Student: A tryptophan, the only one in the protein, sits in the binding site on this acyl carrier protein from Psychroflexus.
The target reads: MKDKLIEEFKDILELEDETIEAESNFRDYDDWDSIAALSVMAYLDSEFNFSIKAEDFKQINTINQLVALMNKNA
The starting antibody Fv reads: VH: QVQLQESGGDLVKPGGSLRLSCAASGFTYSDSKENWVRQAPGKGLEWLSSIDTLIDRINYADSVKGRFTISRDNAKNSLYLQMNSLRAEDTAVYYCARRDLSIYDPEPKEYWGQGTLVTVSS VL: QSALTQPPSASGSPGQSVTISCTGTSSEMGSDVYLSWYQQHPGKAPKLMIYEVSKRPSGVPDRFSGSKSGNTASLTVSGLQAEDEADYFCSSRNSKSLQVFGGGTKLTVL

Here is the predicted structure of the unmutated complex.
């Protein structure tokens, strides 16, 4: 789960030569925007059958927080 | 059906202030990205500012930062642009534009108003 | 000033094809997701014609097509019709994630 999310965030944020740390605030990346947010939310639904509400997603800043939310509601 | 209508364009002197409104009709509850874009007479399009409800972000172009303030009233489904310290180069038609944000529609639904004219002249 | 470079004008006869170019820096043109084309008729608001380099919204004829090679995007209008006479703007996102427009191309149908 976590490794797949890291690769997907890396792809969405266009981090060709670097990876994103699961503890990093992904909202601080220059490429973070509403299209990136929609892409992540769609990925959770398609890959993990996890339908996150926009309100709940707005409270998430790191991949570790996202994994914790998904595990709590799995 | 969503329609956008700008209002508040007027003739104003340099240094003055003006508030533009953009009323949306055709009710929707989705998150959105809403923008102000202007076009000076005979010139191209210039993006000015956006408000994005999905990621809670407001952005401004360098040309207007510190002088213009974007805001939204969710109850009235309206977007605003407060323009202060107006200059002659701010003379333009001002458009509002809206993109609805939803994972269930892969095609962007983008809407534009008809524009409102702002003239800054002595 | 516009961030993206377009020719100021283009022309073609009915039935012909015309291609309009749009060139930016590598940071402006590095992402396909935000590369869009707009059509604007006189006195009207812009209309989205192409998004994500080459995708057409519903209702846009397939004679409008888009492509990108390196830092140059292209809009091709095939089978030119009189109603295609308009201004065309490319749009992308700069390194600060802000929207930018090209200077526009006036397309004349002869």
């Amino acid at each position: 789960m976590k490794d797949k999310l890291i690769e997907e965030f890396k792809d969405i944020l266009e981090l060709e030569d670097e990876t994103i740390e699961a503890e990093s605030n992904f909202r601080d990346y220059d490429d973070w925007d509403s299209i990136a947010a929609l892409s992540v939310m769609a990925y959770l639904d398609s890959e993990f059958n996890f339908s996150i509400k926009a309100e709940d997603f707005k409270q998430i800043n790191t991949i570790n927080q996202l994994v914790a939310l998904m595990n709590k509601n799995a | 059906q969503v329609q956008l209508q700008e209002s508040g364009g007027d003739l104003v002197k340099p240094g003055g202030s003006l508030r533009l409104s953009c009323a949306a009709s055709g009710f929707t509850y989705s998150d959105s990205k809403e923008n102000w874009v202007r076009q000076a007479p005979g010139k191209g399009l210039e993006w000015l500012s956006s408000i994005d409800t999905l990621i809670d972000r407001i952005n401004y172009a360098d040309s207007v930062k510190g002088r213009f303030t974007i805001s939204r009233d969710n109850a009235k489904n309206s977007l605003y642009l407060q323009m202060n310290s107006l200059r002659a180069e701010d003379t333009a038609v001002y458009y509002c534009a809206r993109r609805d944000l939803s994972i269930y529609d892969p095609e962007p639904k983008e809407y534009w108003g008809q524009g409102t004219l702002v003239t800054v002249s002595s | 000033q516009s961030a993206l470079t377009q020719p100021p004008s283009a022309s073609g006869s009915p039935g012909q094809s015309v291609t309009i170019s749009c060139t930016g820096t590598s940071s402006e043109m590095g992402s396909d997701v935000y590369l869009s084309w707009y059509q604007q008729h006189p006195g009207k608001a812009p209309k989205l014609m192409i998004y994500e380099v080459s995708k057409r919204p519903s209702g846009v004829p397939d004679r409008f097509s888009g492509s990108k090679s390196g830092n140059t995007a292209s809009l091709t209008v095939s089978g030119l019709q009189a109603e295609d006479e308009a201004d065309y703007f490319c749009s992308s996102r700069n390194s600060k994630s802000l929207q930018v427009f090209g200077g526009g191309t006036k397309l004349t149908v002869l």
How do the two meet?

Tutor: Every structure and binding effect here comes from computation, not experiment. Numbering is sequential along each chain, and residues without VH or VL are the target's. W32 lies in an acidic loop with D30, D31 and D33. A largely hydrophobic helix follows, presenting S34, I35, L38 and M41, with K58 off to one side.

Student: Assess whether VH D to E at position 31, with VL Q to W at position 99, damages binding.

Tutor: It doesn't; predicted binding improves greatly, and this mutant becomes the incumbent, on which further mutations are built. In CDR-H1, VH E31 keeps the aspartate's salt bridge to K58 and adds packing against A54, plausibly through its extra length. VL W99 makes no lasting contact, but neither mutation can claim sole credit.

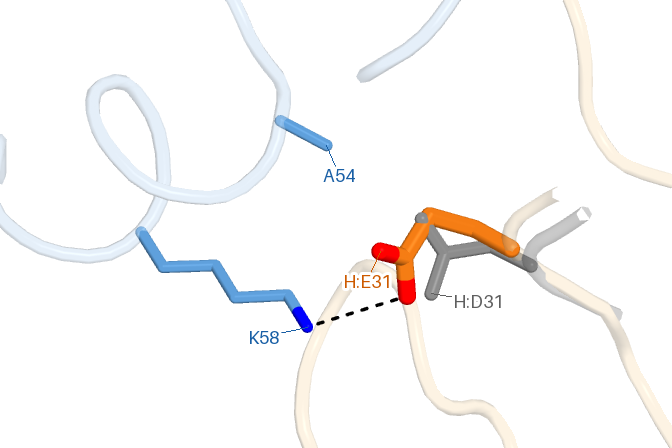
VH D to E at position 31 beside A54 and K58, with the old side chain gray, the new orange and the target blue. Each close-up shows one of several predicted models, with close polar atoms joined by dashes; the discussion ignores those that don't recur across predictions.

Student: Should I prioritize VH Y to A at position 29 and S to D at 30, with VL G to K at 30 and S to N at 31?

Tutor: Yes; predicted binding rises, and all four join the incumbent. In CDR-L1, VL K30 forms a salt bridge with E14 where glycine offered nothing, and VL N31 hydrogen-bonds to E14, which serine only grazed. These donors suit a carboxylate and may explain the gain. Neither VH position holds a contact.

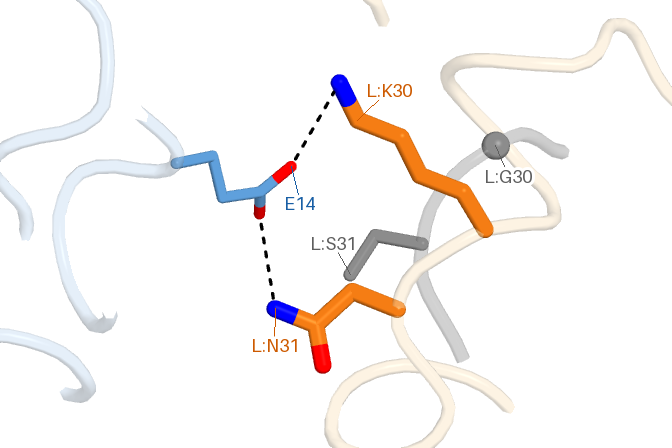
VL G to K at position 30 and S to N at 31, beside E14.

Student: Evaluate VH S to Y at position 32: better, worse or equivalent?

Tutor: A better binder, by prediction, and the new incumbent. Neither side chain steadily touches the target, but VL R93, already bridging D31 and D33, gains packing and a backbone hydrogen bond with D31. The effect may be indirect.

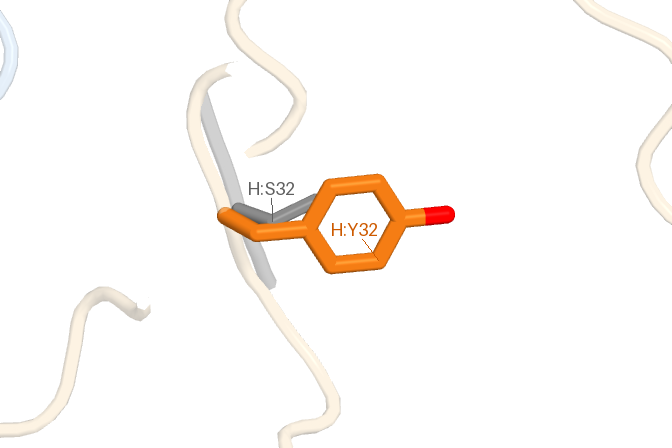
VH S to Y at position 32, with no target residue close enough to draw.

Student: Assess whether binding is harmed by VH E to I at position 31 and I to L at 103, with VL K to G at 30 and S to Q at 97.

Tutor: It is; predicted binding suffers badly, and no reliable complex emerges. In the incumbent, VH E31 pairs with K58, and VL K30 now pairs with D31 while resting against E14. Removing both charges may be costly, though reshaping VH I103, which covers L38, M41, A42 and D45, could also matter.

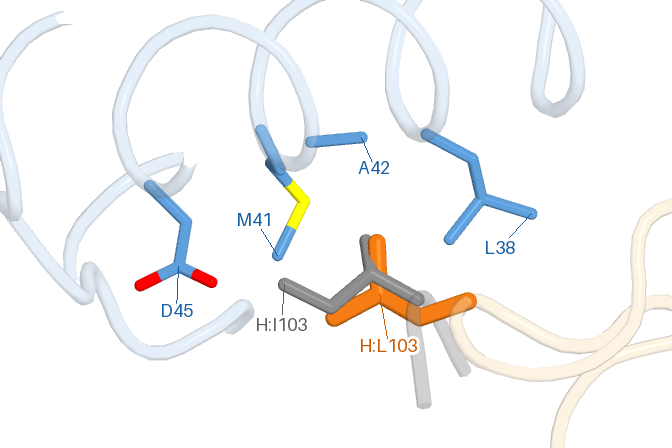
VH I to L at position 103, near L38, M41, A42 and D45.

Student: Should I prioritize VH D to E at positions 52 and 56, with VL N to V at 31 and Y to D at 34?

Tutor: No; predicted binding falls. VH E52 still hydrogen-bonds to S34, and VH E56 leans on K58. However, VL V31 loses E14, and VL D34 gives up the tyrosine's hydrogen bond to D33 and packing on D33 and I35. A carboxylate probably sits poorly beside this acidic loop.

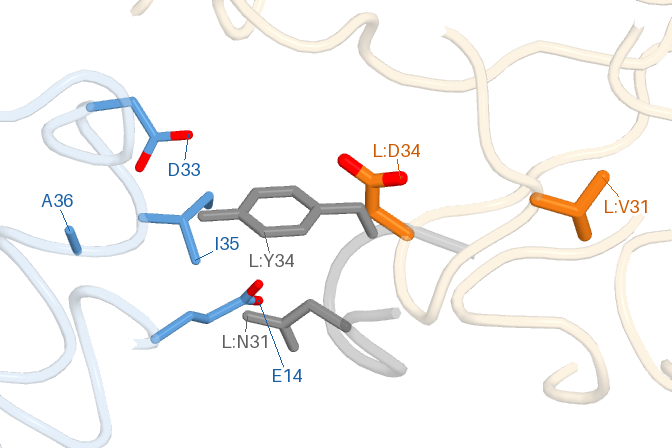
VL Y to D at position 34 and N to V at 31, near E14, D33 and I35.

Student: Evaluate VH I to T at position 103, with VL N to L at 31, V to A at 33 and S to T at 95.

Tutor: A worse binder, as modelled. In CDR-H3, VH T103 keeps L38 and M41 but loses A42 and D45. VL A33 scarcely reaches I35, and VL L31 touches E14 without hydrogen-bonding. Thinner coverage of the helix is one likely cost.

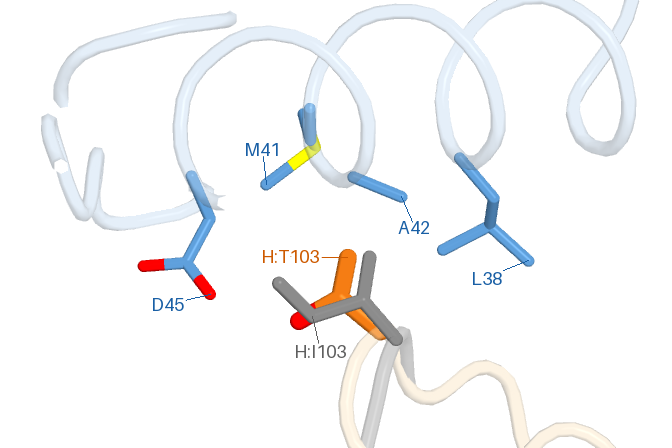
VH I to T at position 103, near L38, M41, A42 and D45.

Student: Assess whether binding suffers from VH D to S at position 52, L to N at 54 and Y to F at 104, with VL S to L at 97.

Tutor: It does; predicted binding drops sharply, without a dependable pose. In the incumbent's CDR-H2, VH D52 hydrogen-bonds to S34 and VH L54 rests on A37, L38 and M41. Polar asparagine seems ill suited to that greasy patch, but the cause isn't isolated.

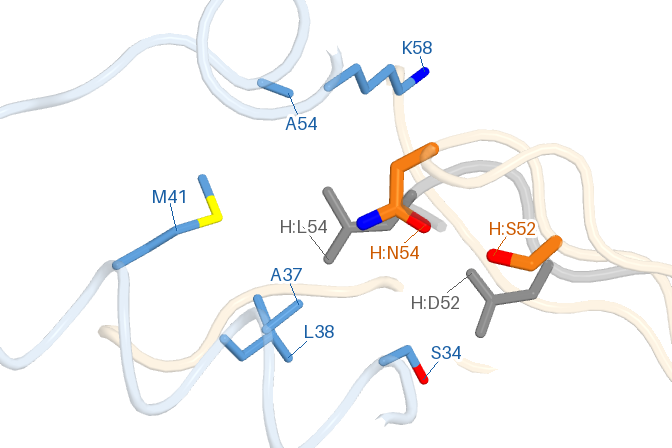
VH L to N at position 54 and D to S at 52, overlaid on the earlier pose near S34, A37, L38 and M41.

Student: Should I prioritize VH E to Y at position 31?

Tutor: No; predicted binding falls. Tyrosine keeps A54 and hydrogen-bonds to E55, but forfeits the K58 salt bridge. VH D56 takes up that pairing, while VH L54 and VH I103 lose some helix packing. Position 31 appears to prefer an acid.

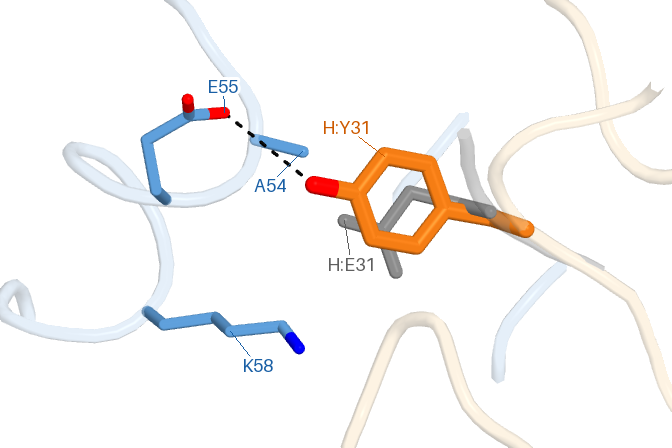
VH E to Y at position 31, near A54, E55 and K58.

Student: Evaluate VL S to K at position 97.

Tutor: Equivalent, by prediction, so the incumbent stays. This CDR-L3 residue trades a hydrogen bond to the D30 backbone for a salt bridge with D31. Contacts lost elsewhere, including that of VH L54 with M41, may cancel any benefit.

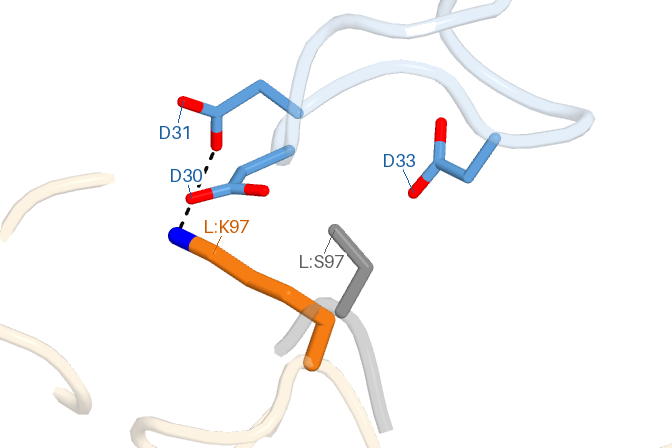
VL S to K at position 97, near D30, D31 and D33.

Student: Assess whether binding is damaged by VH E to Y at position 31 and T to D at 53, with VL K to G at 30 and S to K at 97.

Tutor: It is; predicted binding suffers heavily, leaving no trustworthy pose. The tyrosine alone costs less and the lysine alone is neutral. Suspicion therefore also falls on losing VL K30 or altering VH T53, which makes a backbone hydrogen bond with K58.

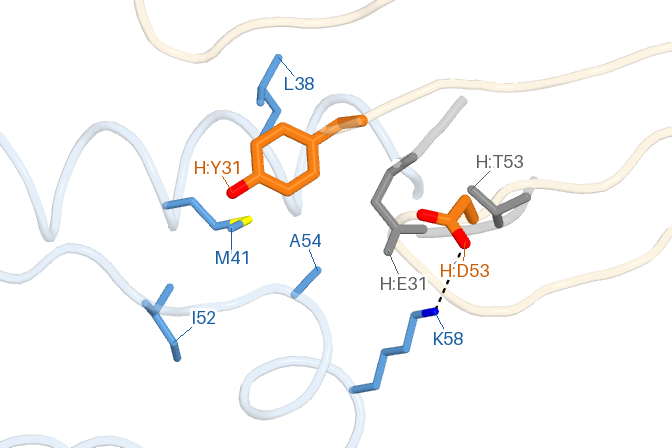
VH E to Y at position 31 and T to D at 53, near L38, M41, A54 and K58.

Student: Should I prioritize VH L to Y at position 54 and L to I at 101, with VL N to Y at 31 and R to K at 93?

Tutor: No; predicted binding falls steeply, and the placement is uncertain. All four originals touch the target, including VH L101 on S34 and L38. Tyrosine may crowd the helix, and lysine may not reproduce arginine's hold on both D31 and D33.

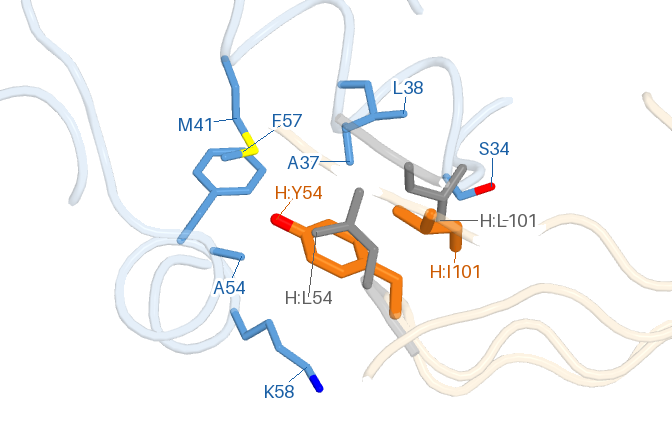
VH L to Y at position 54 and L to I at 101, near S34, A37, L38 and M41.

Student: Evaluate VH D to E at position 56, R to S at 57 and Y to W at 104, with VL S to P at 97.

Tutor: Equivalent in the prediction, and not carried forward. VH S57 loses arginine's hydrogen bonds to the R27 and W32 backbones, and VL P97 loses the one to D30. VH E56 and VH W104 pack against K58 and D45 respectively. Either those bonds matter little or the packing compensates.

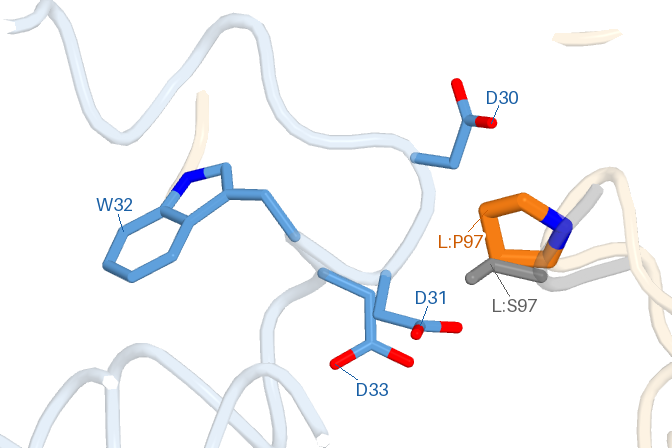
VL S to P at position 97, near D30, D31, W32 and D33.

Student: Assess whether VL S to R at position 97 damages binding.

Tutor: It doesn't; predicted binding is stable, and the incumbent stands. Arginine replaces the D30 hydrogen bond with packing on D30 and D31 and a salt bridge to D31, but VL K30 loses its own bridge there. The positive charges may compete for one partner.

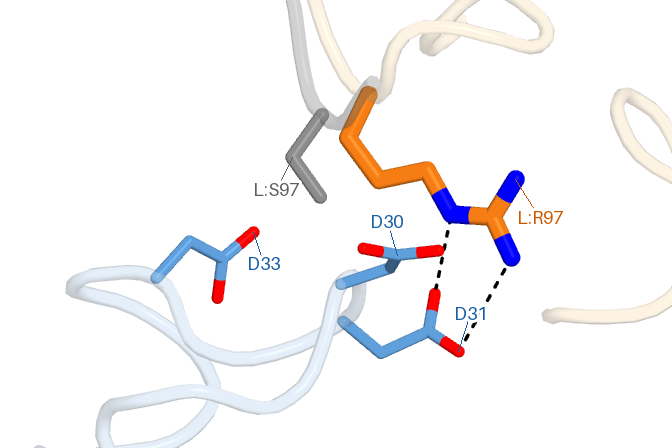
VL S to R at position 97, near D30, D31 and D33.

Student: Should I prioritize VH E to Y at position 31 and S to D at 102, with VL K to R at 30 and R to Y at 93?

Tutor: No; predicted binding falls a long way. VL R30 still pairs with D31, and VH position 102 still only brushes L38. VH Y31 again lacks the K58 bridge, while VL Y93 loses both D31 and D33, which probably deepens the loss.

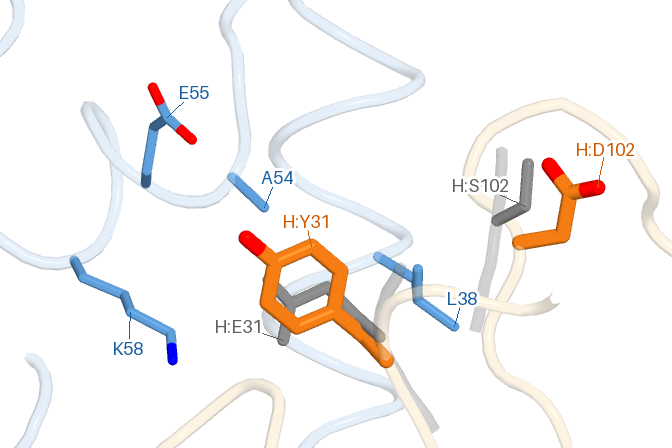
VH E to Y at position 31 and S to D at 102, near L38, A54 and K58.

Student: Evaluate VH I to P at position 55 with Y to H at 104.

Tutor: A much worse binder, as computed. VH P55 packs on W32, D33 and S34 as isoleucine does, and VH H104 loses only faint contact with D45 and S51. Contacts don't explain this; proline might strain CDR-H2.

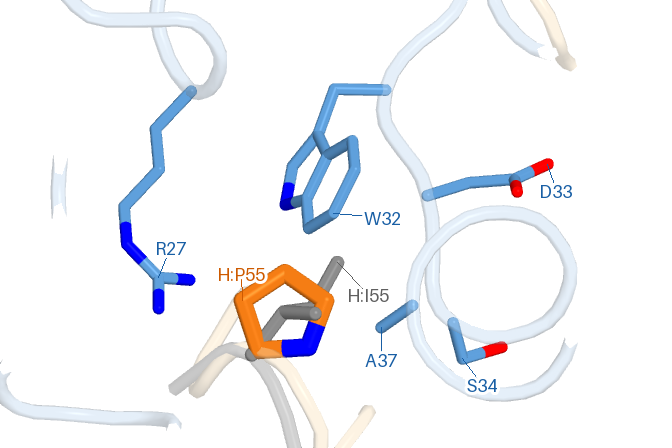
VH I to P at position 55, near W32, D33 and S34.

Student: Assess whether binding is harmed by VH E to D at position 31, Y to S at 32 and R to Q at 99, with VL K to G at 30.

Tutor: It is; predicted binding suffers. Three of these restore starting residues. VH D31 keeps K58 but loses A54, and VL G30 loses E14 and D31, consistent with the earlier gains. VH Q99 gives up only a glancing touch on I35.

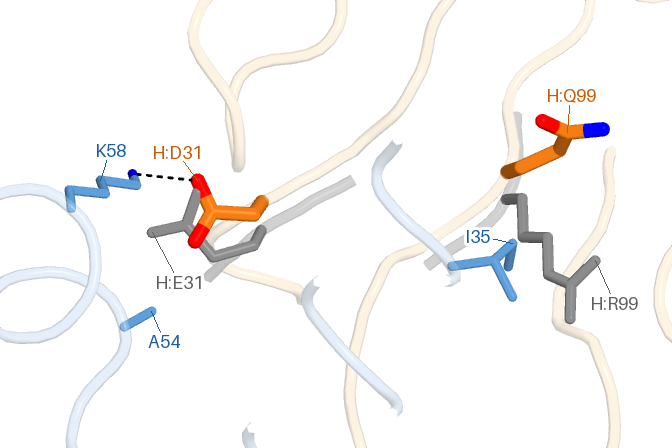
VH E to D at position 31 and R to Q at 99, near I35, A54 and K58.

Student: Should I prioritize VL V to M at position 33?

Tutor: No particular reason; predicted binding is about unchanged, so valine stays. Both pack against I35, suggesting that either hydrophobic side chain suffices.

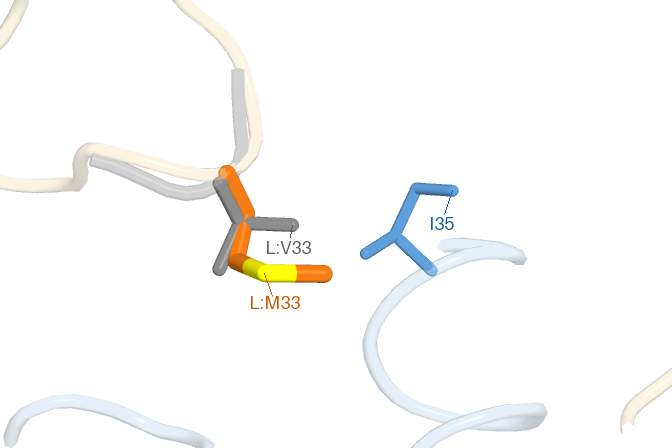
VL V to M at position 33, beside I35.

Student: Which design comes out best?

Tutor: The incumbent carrying VH A29, D30, E31 and Y32 with VL K30, N31 and W99. Its interface is confidently modelled, and it is predicted to bind far better than the start.
Its sequence is: VH: QVQLQESGGDLVKPGGSLRLSCAASGFTADEYKENWVRQAPGKGLEWLSSIDTLIDRINYADSVKGRFTISRDNAKNSLYLQMNSLRAEDTAVYYCARRDLSIYDPEPKEYWGQGTLVTVSS VL: QSALTQPPSASGSPGQSVTISCTGTSSEMKNDVYLSWYQQHPGKAPKLMIYEVSKRPSGVPDRFSGSKSGNTASLTVSGLQAEDEADYFCSSRNSKSLWVFGGGTKLTVL

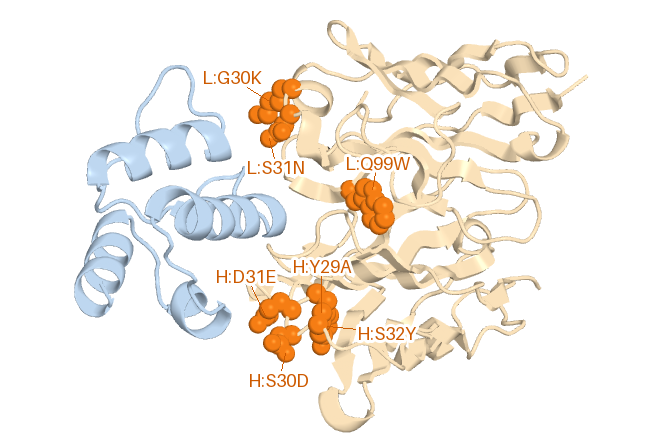
The whole final complex, target pale blue and binder pale orange, with side chains that differ from the start as orange spheres.

Student: What does this target want from a binder?

Tutor: The predictions favor cations and hydrogen-bond donors facing E14, D31 and D33: VL K30, N31, Y34 and R93. They favor aliphatic side chains over W32 and the helix: VH L54, I55, L101 and I103, plus VL V33. They also favor VH D52 against S34, glutamate at VH 31 for K58, and tyrosine at VH 32 despite its lack of contact.

Extra positive charge at VL 97 brings no predicted gain, and tyrosine at VH 31 is disfavored. With less certainty, since these mutations come in groups, avoid an acid at VL 34, proline at VH 55, small or polar residues over the helix, and losing VL K30 or R93.